Designing a minibinder for a bacterial ArsR-type protein

The target is a bacterial HTH arsR-type domain-containing protein.

Target sequence: MSMSATLKAIADPMRRSILELLRQGSMSAGDIAQHFPALTQATVSYHLKLLKQADLITETRKKNFIYYELNASVFEEVLTWIYGLGLGDKEHDA

Starting minibinder, 68 residues: QSISRDIIAFVIEALAVIAKIQEALDKKGDPKEAIKELLEILKKYGSNSKFADFYKRLYNYFKRLLEQ

Co-folded model of the target and the binder:
């Protein structure tokens, strides 16, 4: 996981909206597309591909269907990185 | 649970603004508006008592950057 790729993937407001939707639970691409009727299915699939490439979401196979869900471990890694920004002060080493 | 959802929401909002700060610096623009946005996000999530010290330190750090 690259922070540059993660930052690029989150920069798009539509991809942020998809991530917010997935906070409710895992969803198929079709279910996601129903929440964004102004987008084509191809456009939704493209956004999911970019989010997957950035490791922000994972695929989960359940029976014969593919579901997307948030990758909790990546969000925890990013939180730790954000912590590092605030703890770059050497005086806090104790 | 609301704690887990708040952490994910904070990360999404914070990264979006950190990306704006980075873009402004890369283009020799002024990052002050983006830094102010980050301060507002830190205020929004700073009410969590378990992480209050974390949010407060980040707030003070970025506030000092804004004042330079």
């Amino acid at each position: 996981m690259s922070m540059s790729a993660t930052l690029k993937a989150i920069a798009d407001p539509m991809r942020r909206s998809i991530l917010e939707l997935l906070r409710q639970g895992s969803m198929s691409a079709g279910d996601i597309a129903q929440h964004f009727p102004a987008l084509t299915q191809a456009t939704v699939s493209y956004h999911l591909k970019l989010l997957k490439q950035a490791d922000l979401i994972t695929e989960t196979r359940k029976k014969n269907f593919i579901y997307y869900e948030l990758n909790a471990s990546v969000f925890e890694e990013v939180l730790t990185w954000i912590y590092g920004l605030g703890l770059g002060d050497k005086e806090h080493d104790a | 649970q609301s704690i887990s959802r708040d952490i994910i929401a904070f990360v999404i909002e914070a990264l979006a603004v950190i990306a704006k700060i980075q873009e402004a610096l890369d283009k020799k623009g002024d990052p002050k508006e983006a830094i102010k946005e980050l301060l507002e996000i830190l205020k929004k999530y700073g009410s969590n008592s378990k992480f209050a010290d974390f949010y407060k330190r980040l707030y003070n750090y970025f506030k000092r950057l804004l004042e330079q």

All structures and mutation effects described here come from computation, not from experiment.

What happens when the binder takes the mutations I8R and F54H? In the starting design, our first reference, Ile8 on helix 1 rests against the target's Arg23, Leu70 and Phe75, while Phe54 on helix 3 meets target Tyr83. The predicted effect is strongly negative. No reliable bound structure emerges, but an arginine beside two hydrophobic residues and another arginine is plausibly a poor match.

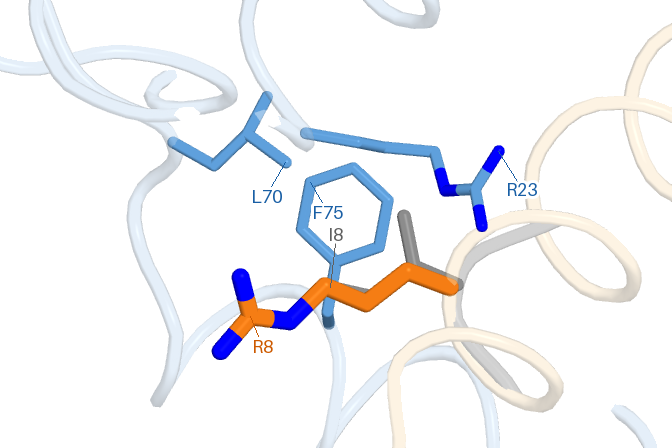
I8R beside target Arg23, Leu70 and Phe75, with the old side chain in gray, the new one in orange and target residues in blue. The close-ups each come from a single predicted structure, whose polar contacts are dashed; the text follows the consensus of the predictions, so the two can differ.

How about F54L and R57M, both on helix 3? Phe54 contacts target Tyr83, and Arg57 only grazes target Leu87. This design is a poorer predicted binder than the reference. Leu54 reaches target Leu79 and Tyr83, and Met57 meets target Tyr83 and Leu87, while binder Ile12 loses target Arg16. These contacts do not clearly explain the decline.

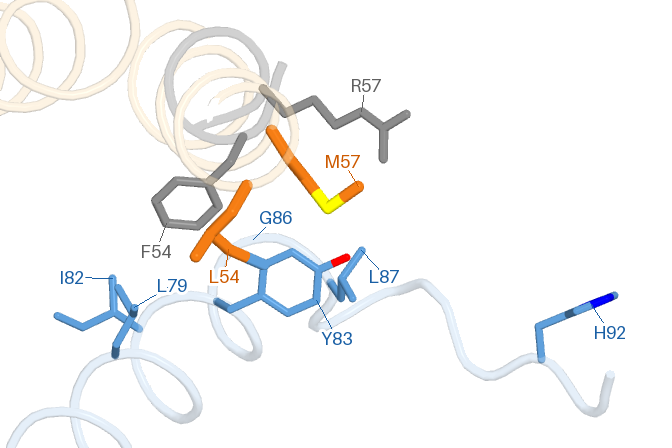
F54L and R57M near target Leu79, Tyr83 and Leu87.

What do V11M and L58V do? Val11 on helix 1 sits against target Phe75, Val78 and Leu79, and Leu58 on helix 3 touches target Ile82. The pair is computed to be unfavorable. The binder cannot be placed with confidence, so crowding by the longer methionine, or a gap left by the shorter valine, is only a guess.

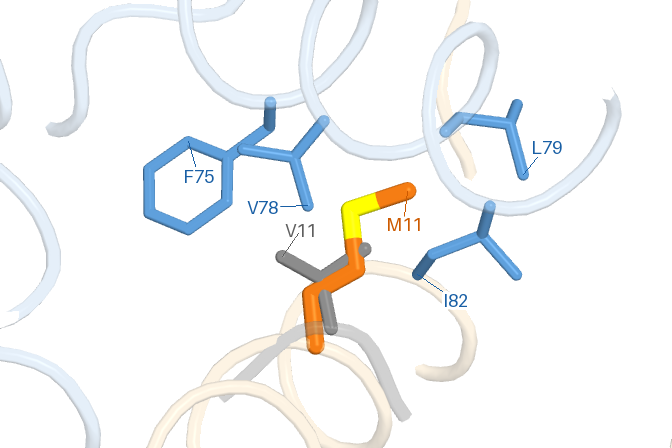
V11M among target Phe75, Val78, Leu79 and Ile82.

What if I8Y is paired with A16L? Ile8 lies against target Arg23, Leu70 and Phe75, and Ala16, further along helix 1, against target Arg16. The calculation disfavors this design, again without a dependable bound structure. Both mutations add bulk, perhaps more than this face of the helix can accommodate.

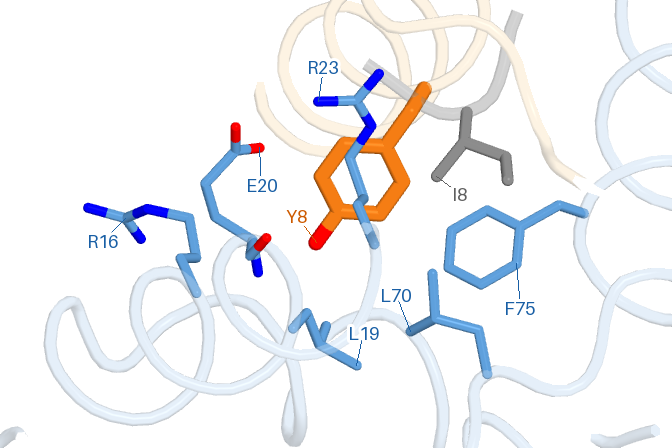
I8Y with target Leu19, Arg23, Leu70 and Phe75.

How do F51H and F54E fare? Phe51, in a binder loop, has no consistent target contact, while Phe54 leans on target Tyr83. The result is a far better predicted binder and becomes the reference. His51 and Glu54 both touch Tyr83, and binder Tyr55 gains a hydrogen bond to it. Binder Ile3 and Ile12 also pick up target Ala72 and Ile10, respectively. Polar neighbors may suit the tyrosine's hydroxyl-bearing ring, though neither mutation can be credited alone.

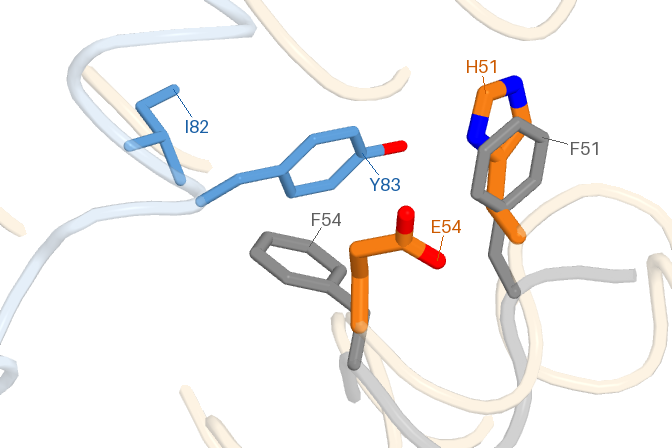
F51H and F54E beside target Ile82 and Tyr83.

What follows from F10L and E54R? Phe10 on helix 1 covers target Leu79 and Ile82, and Glu54 adjoins target Tyr83. The combination is computed to be highly unfavorable. Leu10 retains only Leu79, and although Arg54 still touches Tyr83, binder Arg57 loses its hydrogen bonds to the target backbone at Tyr83 and Leu85. Reduced hydrophobic coverage could be responsible, as could repulsion between the two arginines.

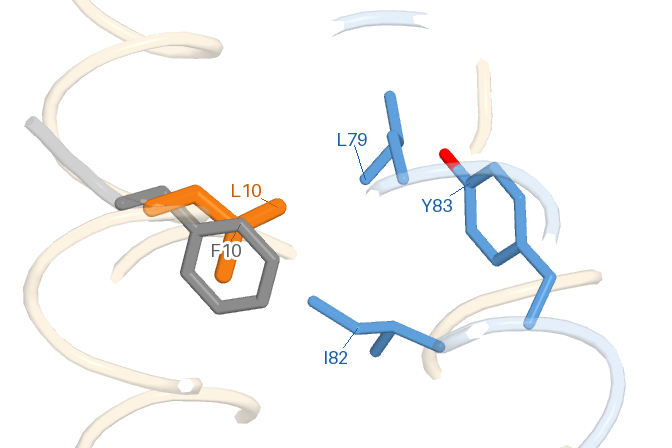
F10L near target Leu79, Ile82 and Tyr83.

What about L15M with Y61Q? Leu15 on helix 1 nestles among target Leu7, Ile10, Val78 and Ile82, and Tyr61 on helix 3 lies over target Gly86. The predicted effect is negative. Met15 adds target Thr6 and Trp81, and Gln61 hydrogen bonds to the Gly86 backbone. However, binder Tyr55 and Arg57 lose hydrogen bonds to target Tyr83 and Leu85, respectively, suggesting that the local gains disturb the fit elsewhere.

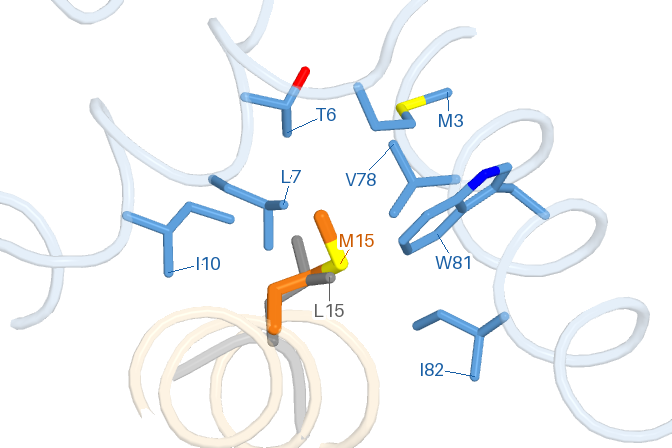
L15M among target Thr6, Leu7, Ile10, Val78, Trp81 and Ile82.

How does the binder respond to E13R and Y55N? Glu13 on helix 1 sits near the similarly charged target Glu20, and Tyr55 on helix 3 hydrogen bonds to target Tyr83. This design is favored by the calculation and becomes the reference. Arg13 forms a salt bridge with Glu20, albeit close to target Arg23, and Asn55 preserves the bond to Tyr83. Turning repulsion into attraction is a likely contributor, although the two mutations are not tested separately.

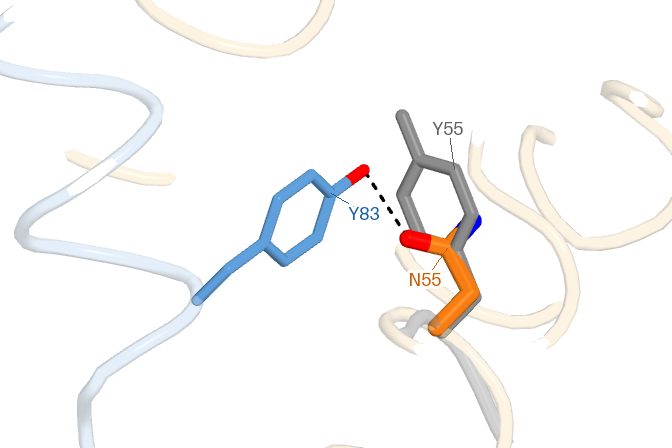
Y55N next to target Tyr83.

What comes of A9L and V11I on helix 1? Ala9 touches target Arg23, and Val11 meets target Phe75, Val78 and Leu79. The predicted effect is about neutral, so the reference stays. Leu9 adds target Glu20 and Ile11 keeps the valine's partners, but binder Phe10 loses target Ile82 and binder Ile12 loses target Phe75. Gains and losses may cancel.

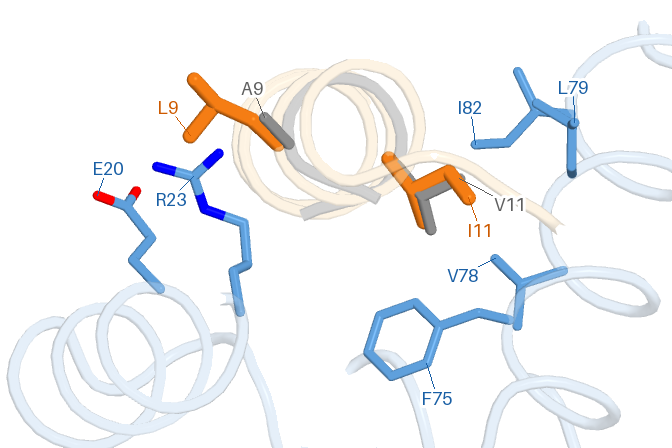
A9L and V11I with target Glu20, Arg23, Phe75, Val78 and Leu79.

What is the effect of Q1S and I8L? Gln1, at the binder's tip, brushes target Glu76, while Ile8 contacts target Arg23, Leu70 and Phe75. The pair is computed to be unfavorable. Ser1 has no lasting contact and Leu8 keeps the same neighbors, so the contacts explain little. The site may prefer isoleucine's branching, which would fit the declines in the Arg8 and Tyr8 designs too.

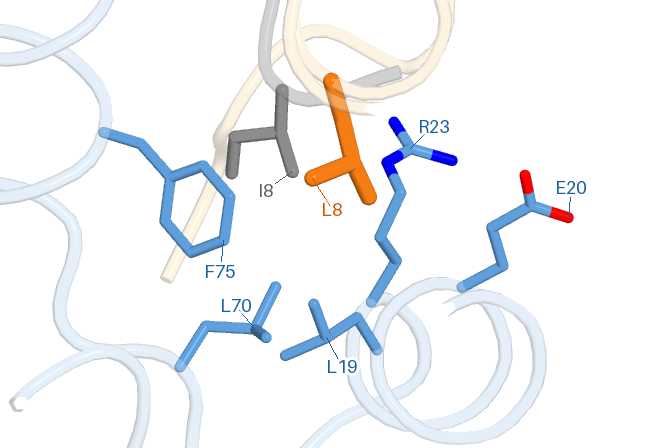
I8L beside target Arg23, Leu70 and Phe75.

Where do L15W and E54Q lead? In the current reference, Leu15 is surrounded by target Met3, Leu7, Ile10, Val78, Trp81 and Ile82, and Glu54 touches target Tyr83. This is a much poorer predicted binder. Trp15 keeps all those neighbors except Trp81, and Gln54 stays on Tyr83. The large ring may fit awkwardly, and removing the charge at binder position 54 may also matter.

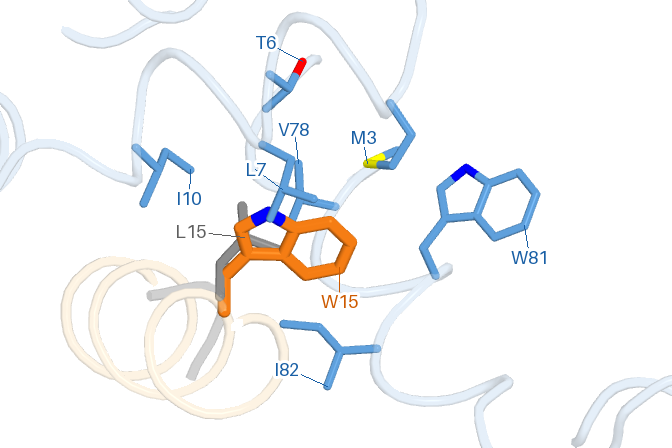
L15W among target Met3, Leu7, Ile10, Val78, Trp81 and Ile82.

How about A9Q and R64Y? Ala9 rests on target Arg23, whereas Arg64 on helix 3 has no regular partner on the target. Predicted binding is essentially unchanged, and neither mutation is kept. Gln9 hydrogen bonds to target Glu20, and Tyr64 skims target His92. Such a bond may gain little if it merely replaces bonds to water.

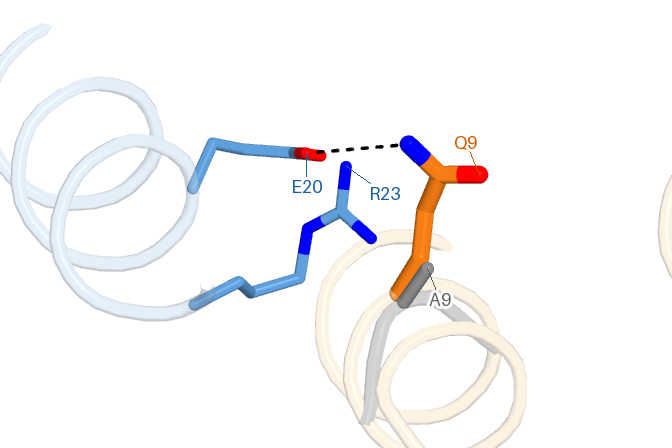
A9Q near target Glu20 and Arg23.

What do I3L and R5K bring? Ile3, in the binder's opening loop, touches target Ala72, Phe75 and Glu76, and Arg5 on helix 1 hydrogen bonds to the backbone of target Arg23 and Gln24. The calculation finds little difference, and the reference stands. Leu3 gives up Ala72, while Lys5 loses the arginine's side-chain bonds but keeps a bond from its own backbone to Arg23. The lost contacts seem to be dispensable.

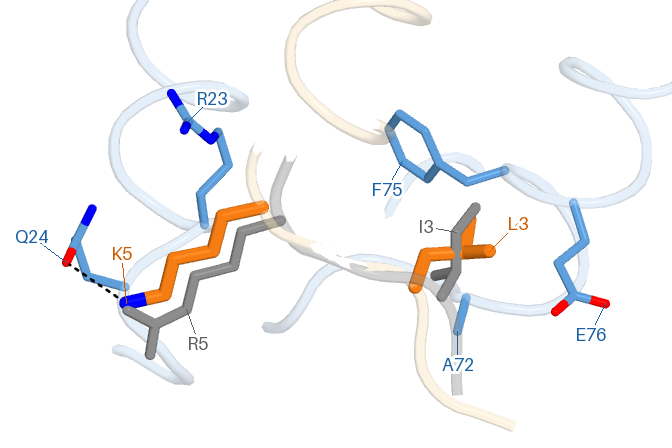
I3L and R5K with target Arg23, Gln24, Ala72, Phe75 and Glu76.

What happens with L15F and N55Q? Leu15 occupies the hydrophobic patch around target Leu7, Ile10 and Trp81, and Asn55 hydrogen bonds to target Tyr83. The design is strongly disfavored by the calculation. Phe15 keeps the leucine's partners and adds target Thr6, but Gln55 loses the hydrogen bond and hardly meets Tyr83. Either crowding by the ring or the missing bond could account for the drop.

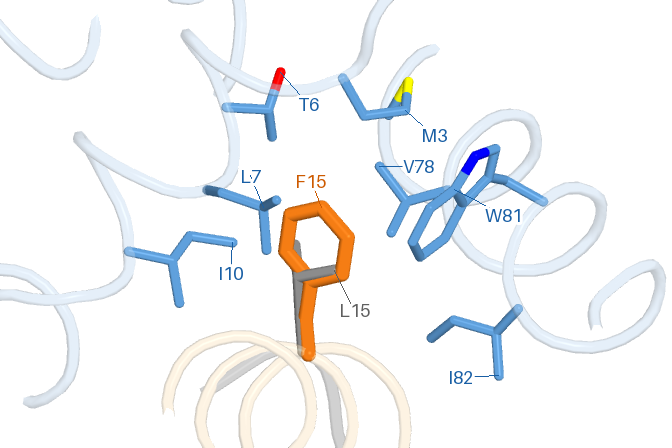
L15F among target Thr6, Leu7, Ile10, Val78 and Trp81.

How do A16L and H51Q compare with the reference? Ala16 faces target Arg16, and His51 lies against target Tyr83. The predicted effect is large and negative. Leu16 adds target Ile10 and Gln51 still meets Tyr83, yet binder Ile12 loses target Glu20 and binder Phe62 loses target Leu85. Both designs containing A16L decline, hinting that space is tight there, though losing the histidine ring may contribute.

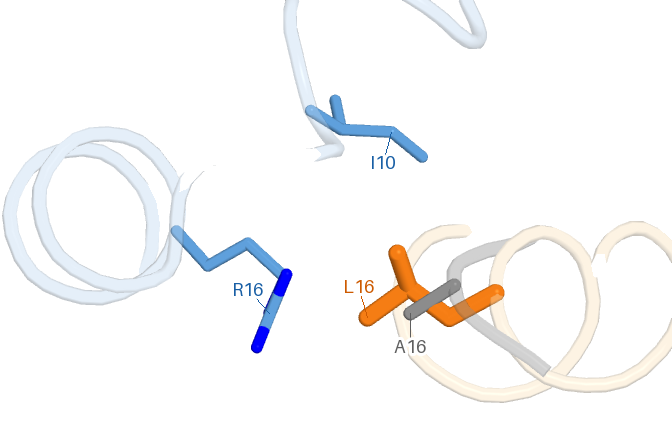
A16L beside target Ile10 and Arg16.

What about L15V with Y61G? Leu15 spans the target patch from Met3 and Leu7 across to Trp81 and Ile82, while Tyr61 covers target Gly86 and hydrogen bonds to target Asp89. This design is a poorer predicted binder. Val15 reaches only target Leu7 and Ile10, and Gly61 makes no stable contact. The smaller residues probably leave too much of the target uncovered.

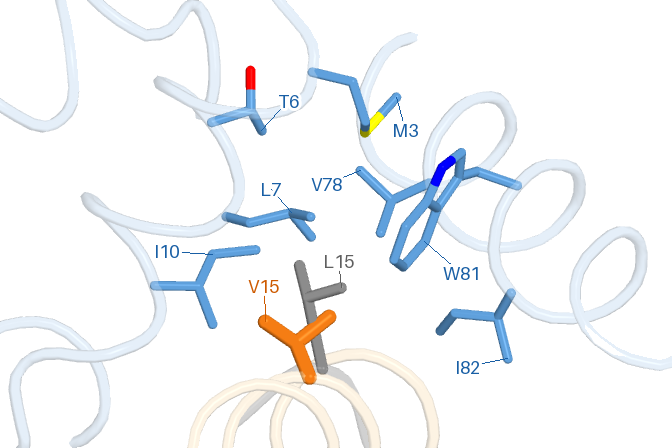
L15V with target Met3, Leu7, Ile10, Val78, Trp81 and Ile82.

The best design overall carries E13R, F51H, F54E and Y55N. It is a far better predicted binder than the starting design, and its interface is modelled with confidence.

Final sequence: QSISRDIIAFVIRALAVIAKIQEALDKKGDPKEAIKELLEILKKYGSNSKHADENKRLYNYFKRLLEQ

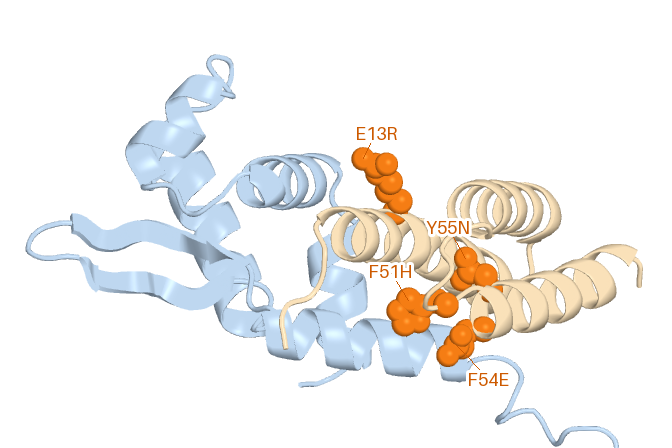
The final complex, with the target in pale blue, the binder in pale orange and the side chains changed by E13R, F51H, F54E and Y55N as orange spheres.

The predictions favor a binder whose helix 1 lays closely fitting hydrophobic side chains on the target: Ile8 against target Leu70 and Phe75, Phe10 and Val11 around target Leu79, and Leu15 between target Leu7, Ile10 and Trp81, with a small Ala16 next door. Around this core they favor polar partners, namely Arg13 opposite target Glu20, and His51, Glu54 and Asn55 around target Tyr83, with Tyr61 reaching the target loop at Gly86 and Asp89. Binder positions 3, 5, 9 and 64 tolerate the substitutions tried.

Because mutations come in pairs, each single-position preference is an inference. Still, the predictions argue against replacing binder Ile8 or Leu15, enlarging Ala16, trimming Phe10 or Tyr61, or giving up Glu54 or the hydrogen bond from position 55. On this target, they appear to favor matching shape and charge over simply adding contacts.